Mutating a nanobody against a Veronia acetyltransferase

Target, the acetyltransferase from Veronia: MQFVPVDLSRHLSLCLGFRKDAYQLSFGHTEGFDEDITKNWYQAISTHPDVGFYLVMNKGECIGQVEFRNALEDHEGVLFGHINLLYLIPEYRHKGLGEQLQQYALNAFKARGCKKATLRFYWNNTGGKKFYQKHGWRPVGHEGPKGQLMELFLDTWPS

Starting nanobody, numbered sequentially like the target: QVQLVESVGGLVQPGDSLRLSCAASGPTSRIQAMAWFRQVPGKEREFVSHIDSLGIILYADSVEGRFTISRDSAKRTVYLQMNTLAPEDTAAYYCAADLGGFWWFNLADAFDSWGQGTLVTVSS

Co-folded model of the target and the binder:
């Protein structure tokens, strides 16, 4: 499995398709998915040094996408990373491959000196909830109508 | 609970400028993005602009080039500079905060905290 930087001149349509499917998984529909805003976001992050934006390749096939924001700082000055997206196409789900996507993001956070990672799972993504709980993620704050913010402390997390 | 307070809006003429502010208080350390939305009575809230914790900025197409979002150094106050206002910009403007890094920032449902709204009226 390889993580290849997205090249928007070649990969934009593929990334939009994956993100739309991720929208469907998060909300159970795609009514609010805005392709133009998503394109503008990808253009904004494609050159940002603190954003990870990768395709997941397996034996020459693109099977997913990883997006994360690195070296964020909370109010107390603690560095953290936030996972925006760990996406696999349907054929590659539920085969233990999600751990490799998580490992890639968390290693990137550790390399930048982050002390913790955060993410949000959404209510329609019950497989994601079980996965994150299994890997030591803990809830932060109140559950909301859209899902649950989670955190993981990196100083105790081995690869 | 994060609380958001918008500045007073106003009544202006076409072509005028107006600056809105939104101050956040409470557990603001969890704010990952702040945004402006607007709403005309009888319509859904419409995305206007967004700024996230990395300083990445997005605008709705209808306001790009005329509106500018910015924030103070403490990242607790966000501003919306509205230039070249037209009657179609008349709306209630709302500040919103995303506490959980919600990626779908153009959706009102993405935001955890909201201001009370402030009316901007541009004469026709």
């Amino acid at each position: 499995m390889q993580f290849v930087p997205v090249d928007l001149s070649r990969h934009l349509s593929l990334c939009l398709g994956f993100r739309k499917d991720a929208y469907q998984l998060s909300f159970g529909h795609t009514e609010g998915f805005d392709e133009d805003i998503t394109k503008n976001w990808y253009q904004a992050i494609s050159t940002h040094p603190d954003v990870g934006f990768y395709l997941v390749m397996n034996k020459g096939e693109c099977i997913g996408q990883v997006e994360f924001r690195n070296a964020l700082e909370d109010h107390e000055g603690v560095l953290f990373g936030h996972i925006n997206l760990l996406y696999l196409i349907p054929e590659y789900r539920h085969k233990g491959l999600g751990e490799q996507l998580q490992q890639y993001a968390l290693n990137a956070f550790k390399a930048r000196g982050c002390k913790k990672a955060t993410l949000r799972f959404y209510w329609n993504n019950t497989g994601g909830k079980k996965f994150y709980q299994k890997h030591g993620w803990r809830p932060v704050g109140h559950e909301g109508p859209k899902g649950q913010l989670m955190e993981l402390f990196l100083d105790t997390w081995p690869s | 609970q994060v609380q958001l307070v918008e500045s007073v809006g106003g009544l202006v003429q076409p072509g005028d400028s107006l600056r809105l502010s939104c101050a956040a208080s409470g557990p603001t350390s969890r704010i990952q993005a702040m945004a402006w939305f607007r709403q005309v009575p009888g319509k859904e809230r419409e995305f206007v602009s967004h700024i996230d914790s990395l300083g990445i900025i997005l605008y709705a197409d209808s306001v790009e080039g005329r509106f500018t979002i910015s924030r103070d150094s403490a990242k607790r106050t966000v501003y919306l500079q509205m230039n070249t206002l037209a009657p179609e910009d008349t709306a209630a403007y709302y500040c919103a905060a995303d506490l959980g890094g919600f990626w779908w920032f153009n959706l009102a449902d993405a935001f955890d905290s909201w201001g009370q709204g402030t009316l901007v009226t541009v004469s026709s």

All structures and binding outcomes here come from computation rather than experiment.

The first variant put isoleucine in place of Leu107, a CDR3 residue that lay against the target's Tyr23 and Phe27. It was predicted to keep its affinity, and the starting design remained the parent sequence. Isoleucine held on to Tyr23 and exchanged Phe27 for Gly32, apparently an even trade.

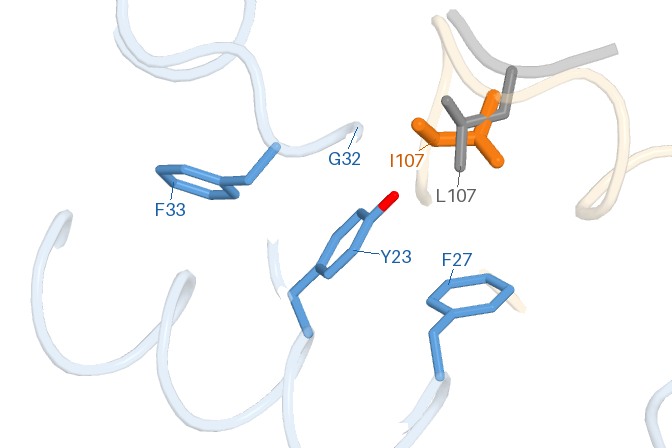
Isoleucine (orange) in place of Leu107 (gray), with target residues Tyr23, Phe27, Gly32 and Phe33 in blue. The close-ups each come from a single predicted structure, whose polar contacts are dashed; a bond that most other predictions lack is treated as absent in the text.

Next came tyrosine in place of Asn106 and glutamate in place of Asp109, both in CDR3. The asparagine had touched the target's Ile37, while the aspartate only grazed Lys146. So changed, the binder was predicted to bind more readily, and it became the parent sequence. Tyr106 covered Asp34 and Ile37 and hydrogen-bonded to the Asp34 backbone, and Glu109 settled against Lys146 with a backbone hydrogen bond. Either larger side chain could have helped by reaching more of the surface.

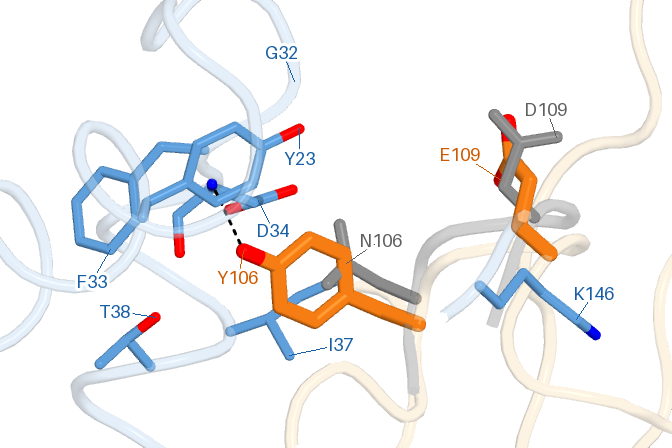
Tyrosine at 106 and glutamate at 109, with target residues including Asp34, Ile37 and Lys146.

Arginine in place of Leu54 in CDR2 was paired with isoleucine in place of Phe102 in CDR3. The leucine had nestled among the target's His48, Asp50, Arg69 and Leu72, and the phenylalanine against Arg120 and Lys146. The mutations severely compromised predicted affinity and were dropped. Arg54 lost contact with Arg69, perhaps through charge repulsion, and Ile102 only skimmed the basic side chains that the ring had rested on. Either could account for the loss.

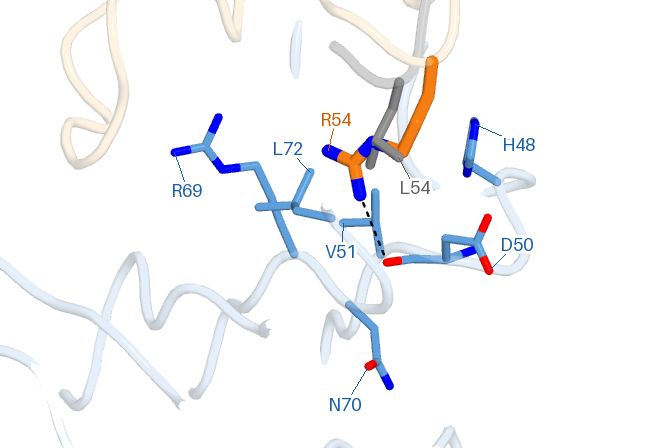
Arginine in place of Leu54, near the target's His48, Asp50, Arg69 and Leu72.

The next variant had glutamate in place of Gln32 in CDR1 and phenylalanine in place of Trp103 in CDR3. The glutamine had brushed the target's Arg69, Leu72 and Phe80, and the tryptophan had leaned on Arg19 and Asn84. This variant gained predicted affinity and became the parent sequence. Phe103 kept those partners and added Trp41, while Glu32 made only glancing contact with Glu73 and Phe80. The smaller ring may have fitted better, but the binder's Arg30 also gained a hydrogen bond to the target's His75, and neither mutation was tested alone.

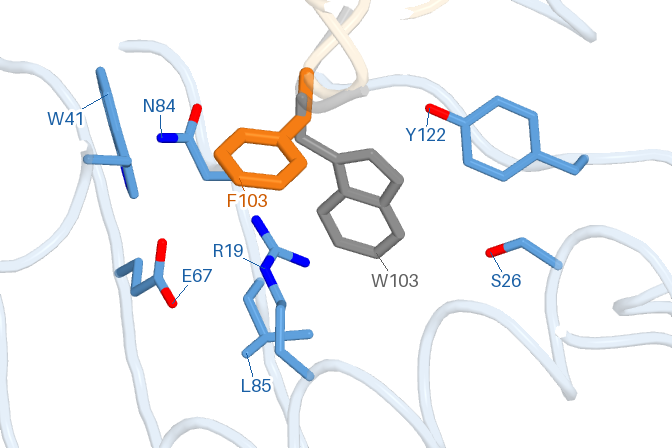
Phenylalanine in place of Trp103, with target residues including Arg19, Trp41 and Asn84.

In CDR2, threonine in place of Ser53 came with arginine in place of Leu58. The serine had been just within reach of the target's Leu72, and the leucine had sat on Asn40 and Trp41. The resulting binder was expected to bind far less readily and was set aside. Thr53 stayed marginal, Arg58 retained only Trp41, and the binder's Arg30 lost its new hydrogen bond. A long, charged side chain may be a poor match for this face of the target helix, though the threonine could have contributed.

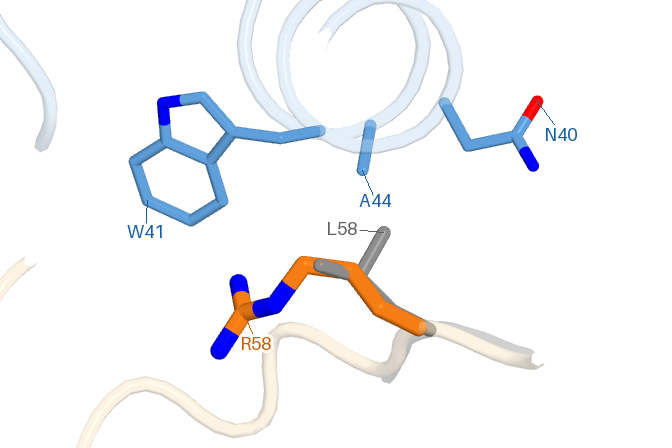
Arginine in place of Leu58, beside the target's Asn40, Trp41 and Ala44.

Glycine in place of Asp98 and arginine in place of Tyr106 followed, both in CDR3. The aspartate had formed a salt bridge with the target's Lys146, and the tyrosine had engaged Asp34 and Ile37. These mutations cut predicted affinity sharply and were not kept. Gly98 made no lasting contact, Arg106 merely grazed Gly32, and hydrogen bonds from CDR1 and CDR2 also disappeared. Removing a charge pair and an aromatic contact together probably unsettled the wider interface.

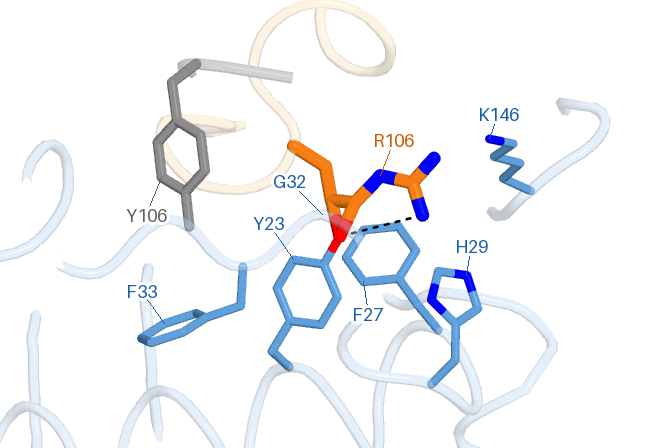
Arginine in place of Tyr106, with the old binder laid onto the new pose and target residues including Gly32 and Phe33.

Another CDR3 variant carried proline in place of Phe102 and histidine in place of Phe105. The first ring had lain against the target's Arg120, Tyr122 and Lys146, the second against Ile37 and Trp41. The variant lost a great deal of predicted affinity and was discarded. Pro102 hardly reached the target, His105 kept only Trp41, and the binder's Gly100 lost its backbone hydrogen bond to Arg120. Reduced nonpolar contact at either site is a plausible cause, and proline may also have constrained the loop.

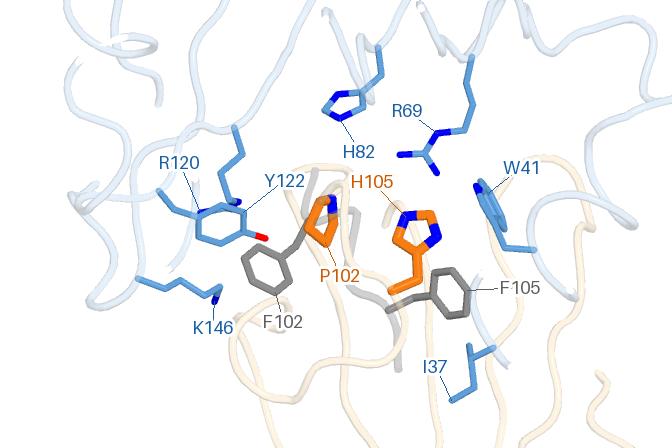
Proline at 102 and histidine at 105, with target residues including Ile37, Trp41, Arg120 and Tyr122.

Aspartate in place of Glu32 was then combined with proline in place of Ser53. The old residues had made only light contacts, the glutamate with the target's Glu73 and Phe80 and the serine with Leu72. In the model the binder bound about as before, so the parent sequence stood. Asp32 formed a salt bridge with Arg69 and Pro53 closed onto Leu72, but hydrogen bonds from the binder's Arg30 and Asp61 were lost, which may have cancelled the gains.

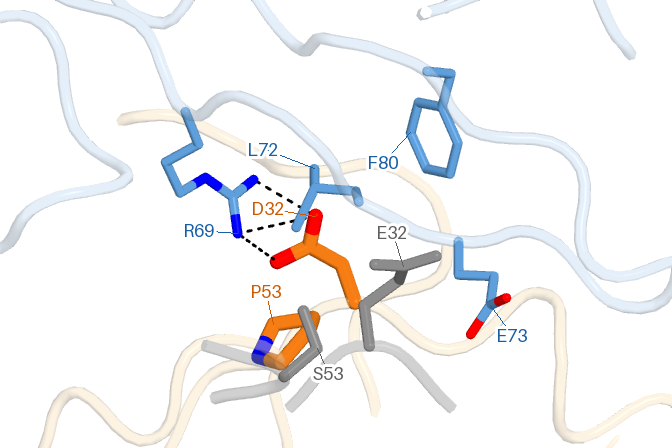
Aspartate at 32 and proline at 53, with the target's Arg69, Leu72, Glu73 and Phe80.

Valine in place of Leu54 came next, with alanine in place of Gly101 in CDR3. Besides its side-chain contacts, the leucine had made a backbone hydrogen bond to the target's His48, and the glycine had made one to His82. The mutations weakened predicted affinity and were left behind. Ala101 preserved its bond and added contact with His82, whereas Val54 lost its bond and only brushed His48 and Arg69. The shorter valine was the likelier culprit.

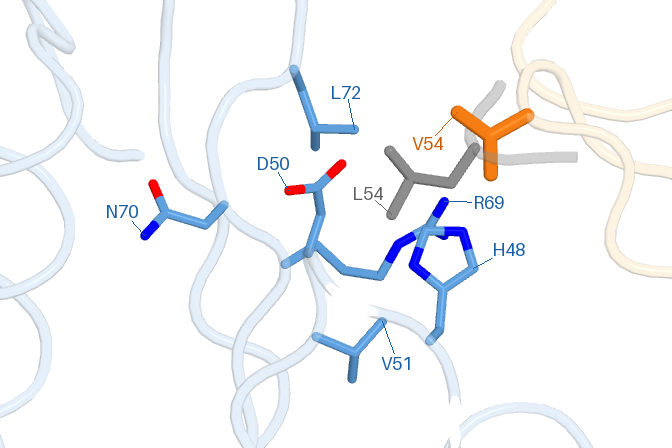
Valine in place of Leu54, with target residues including His48, Asp50, Arg69 and Leu72.

The following variant had valine in place of Ile56 in CDR2 and glycine in place of Ala110 in CDR3. The isoleucine had touched the target's Trp41 and His48, and the alanine's backbone had hydrogen-bonded to Lys146. Predicted affinity held roughly level, leaving the parent sequence unchanged. Val56 kept only Trp41 and Gly110 lost the hydrogen bond, suggesting that neither missing contact was essential.

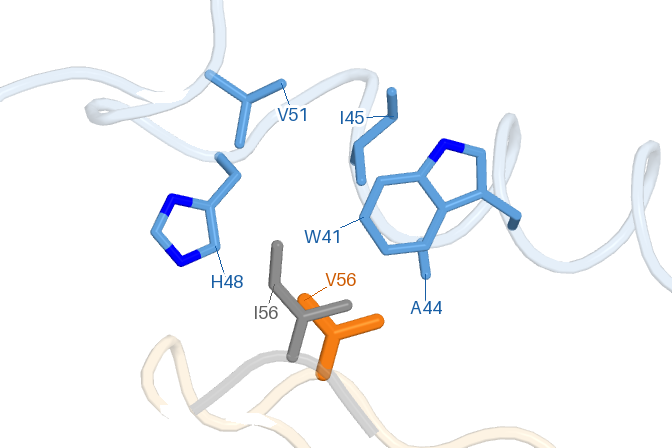
Valine in place of Ile56, with target residues including Trp41, Ile45 and His48.

Valine in place of Leu58, the CDR2 residue resting on the target's Asn40 and Trp41, was tried alone. With it, the binder was predicted to bind more readily, and this became the parent sequence. Valine kept both contacts. Nearby, the binder's Tyr59 gained a backbone hydrogen bond to Asn40, Ile56 reached the target's Ile45, and Asp52 formed a salt bridge with Arg69. The compact side chain probably let CDR2 sit closer to the helix, consistent with the earlier setback involving arginine here.

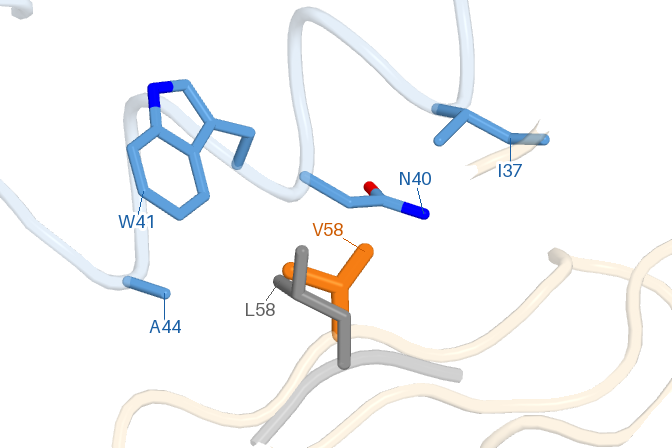
Valine in place of Leu58, with the target's Ile37, Asn40, Trp41 and Ala44.

Methionine in place of Leu54 again altered the side chain lying among the target's His48, Asp50, Arg69 and Leu72. The mutation left predicted affinity about the same and was not adopted. Methionine preserved the leucine's contacts and added Val51, although the binder's Asp52 lost its salt bridge and Phe102 lost some contact. The site seemed to accept another uncharged side chain of sufficient length.

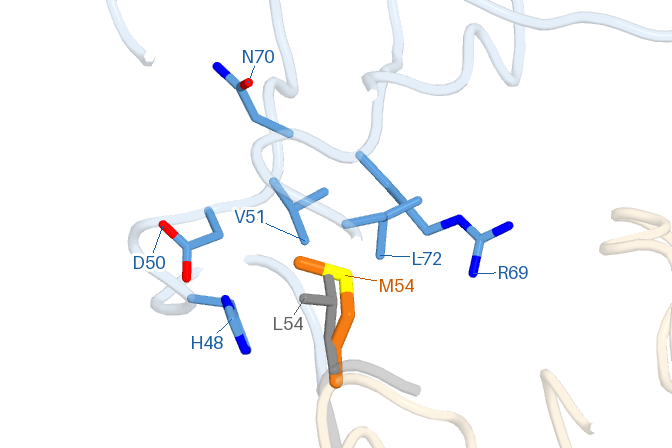
Methionine in place of Leu54, with target residues including His48, Val51, Arg69 and Leu72.

Glycine in place of Ser53 was coupled with valine in place of Leu54. The serine had lightly touched the target's Arg69 and Leu72, next to the leucine's site. This variant lost predicted affinity and was dropped. Gly53 stayed peripheral, while Val54 kept His48 and Leu72 but let go of Asp50 and Arg69. Both variants with valine here had thus fared worse, suggesting that it was too short, although each carried a second mutation.

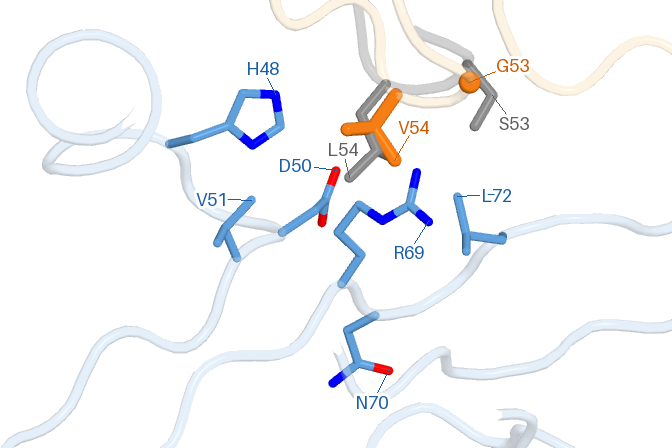
Glycine at 53 and valine at 54, with target residues including His48, Asp50, Arg69 and Leu72.

Back in CDR3, leucine in place of Phe103 came with glycine in place of Tyr106. The phenylalanine had contacted the target's Arg19 and Trp41, and the tyrosine Asp34 and Ile37. The altered binder was expected to bind less readily and was not carried forward. Leu103 only skimmed Arg19 and Asn84, and Gly106 lost Asp34 and scarcely met Ile37. The loss of either ring's broad surface could explain the result.

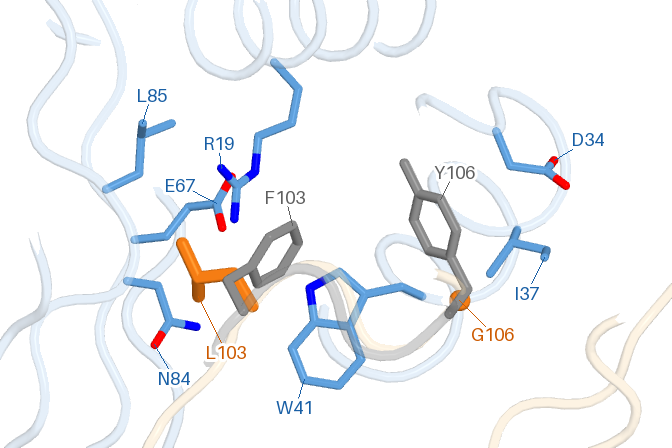
Leucine at 103 and glycine at 106, with target residues including Arg19, Asp34, Ile37 and Trp41.

Threonine in place of Ser29 in CDR1 was tried with asparagine in place of Leu107. The serine had touched the target's His75, and the leucine Tyr23 and Phe27. The mutations spared predicted affinity, and the parent sequence stayed. Thr29 made no consistent contact, and the binder's Arg30 moved from His75 to Glu73, Asp74 and Phe80. Asn107 hydrogen-bonded to Tyr23, which may have made up for the lost nonpolar contact.

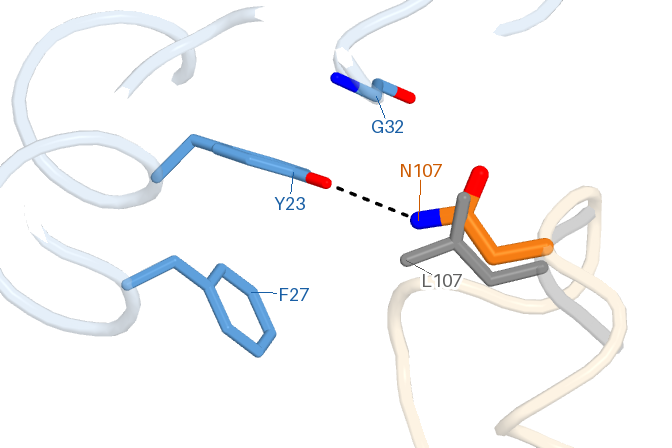
Asparagine in place of Leu107, with the target's Tyr23, Phe27 and Gly32.

The best design overall was therefore the variant that introduced Val58, which also carried Glu32, Phe103, Tyr106 and Glu109. Its predicted binding was far better than that of the starting nanobody, and its interface was modelled with confidence.

Final nanobody: QVQLVESVGGLVQPGDSLRLSCAASGPTSRIEAMAWFRQVPGKEREFVSHIDSLGIIVYADSVEGRFTISRDSAKRTVYLQMNTLAPEDTAAYYCAADLGGFFWFYLAEAFDSWGQGTLVTVSS

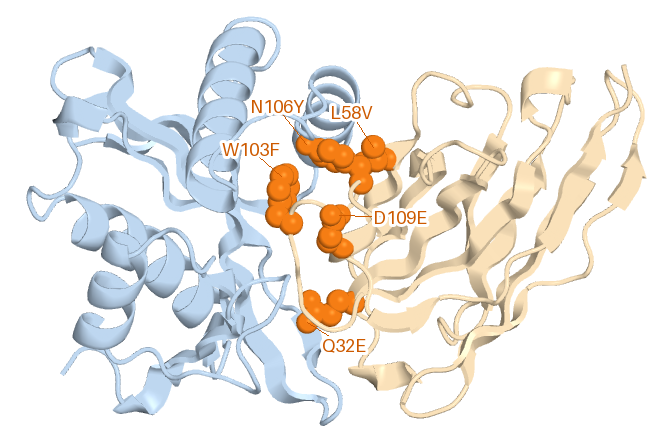
The final complex, with the target pale blue, the binder pale orange and side chains that differ from the start as orange spheres.

The predictions favored a run of aromatic side chains in CDR3. The binder's Phe102 met the target's Phe27, Arg120, Tyr122 and Lys146, and Phe103 met Arg19 and Trp41. Trp104, never mutated, lay among residues including Tyr23, Phe27 and Phe33, while Phe105 and Tyr106 shared Ile37. Every variant that removed one of these rings fared worse, though always alongside another mutation.

In CDR2, the predictions favored a long, uncharged side chain at 54, leucine or methionine, and compact valine at 58 against the target's Asn40 and Trp41. Acidic binder residues complemented the target's basic ones in the final model, Glu32 and Asp52 pairing with Arg69, and Asp98 and Asp112 with Lys146. Positions 29, 56, 107 and 110 tolerated the changes tried. On this computed evidence, largely from paired mutations, the things to avoid were arginine at 54, 58 or 106, valine at 54, and loss of Asp98 or the CDR3 rings.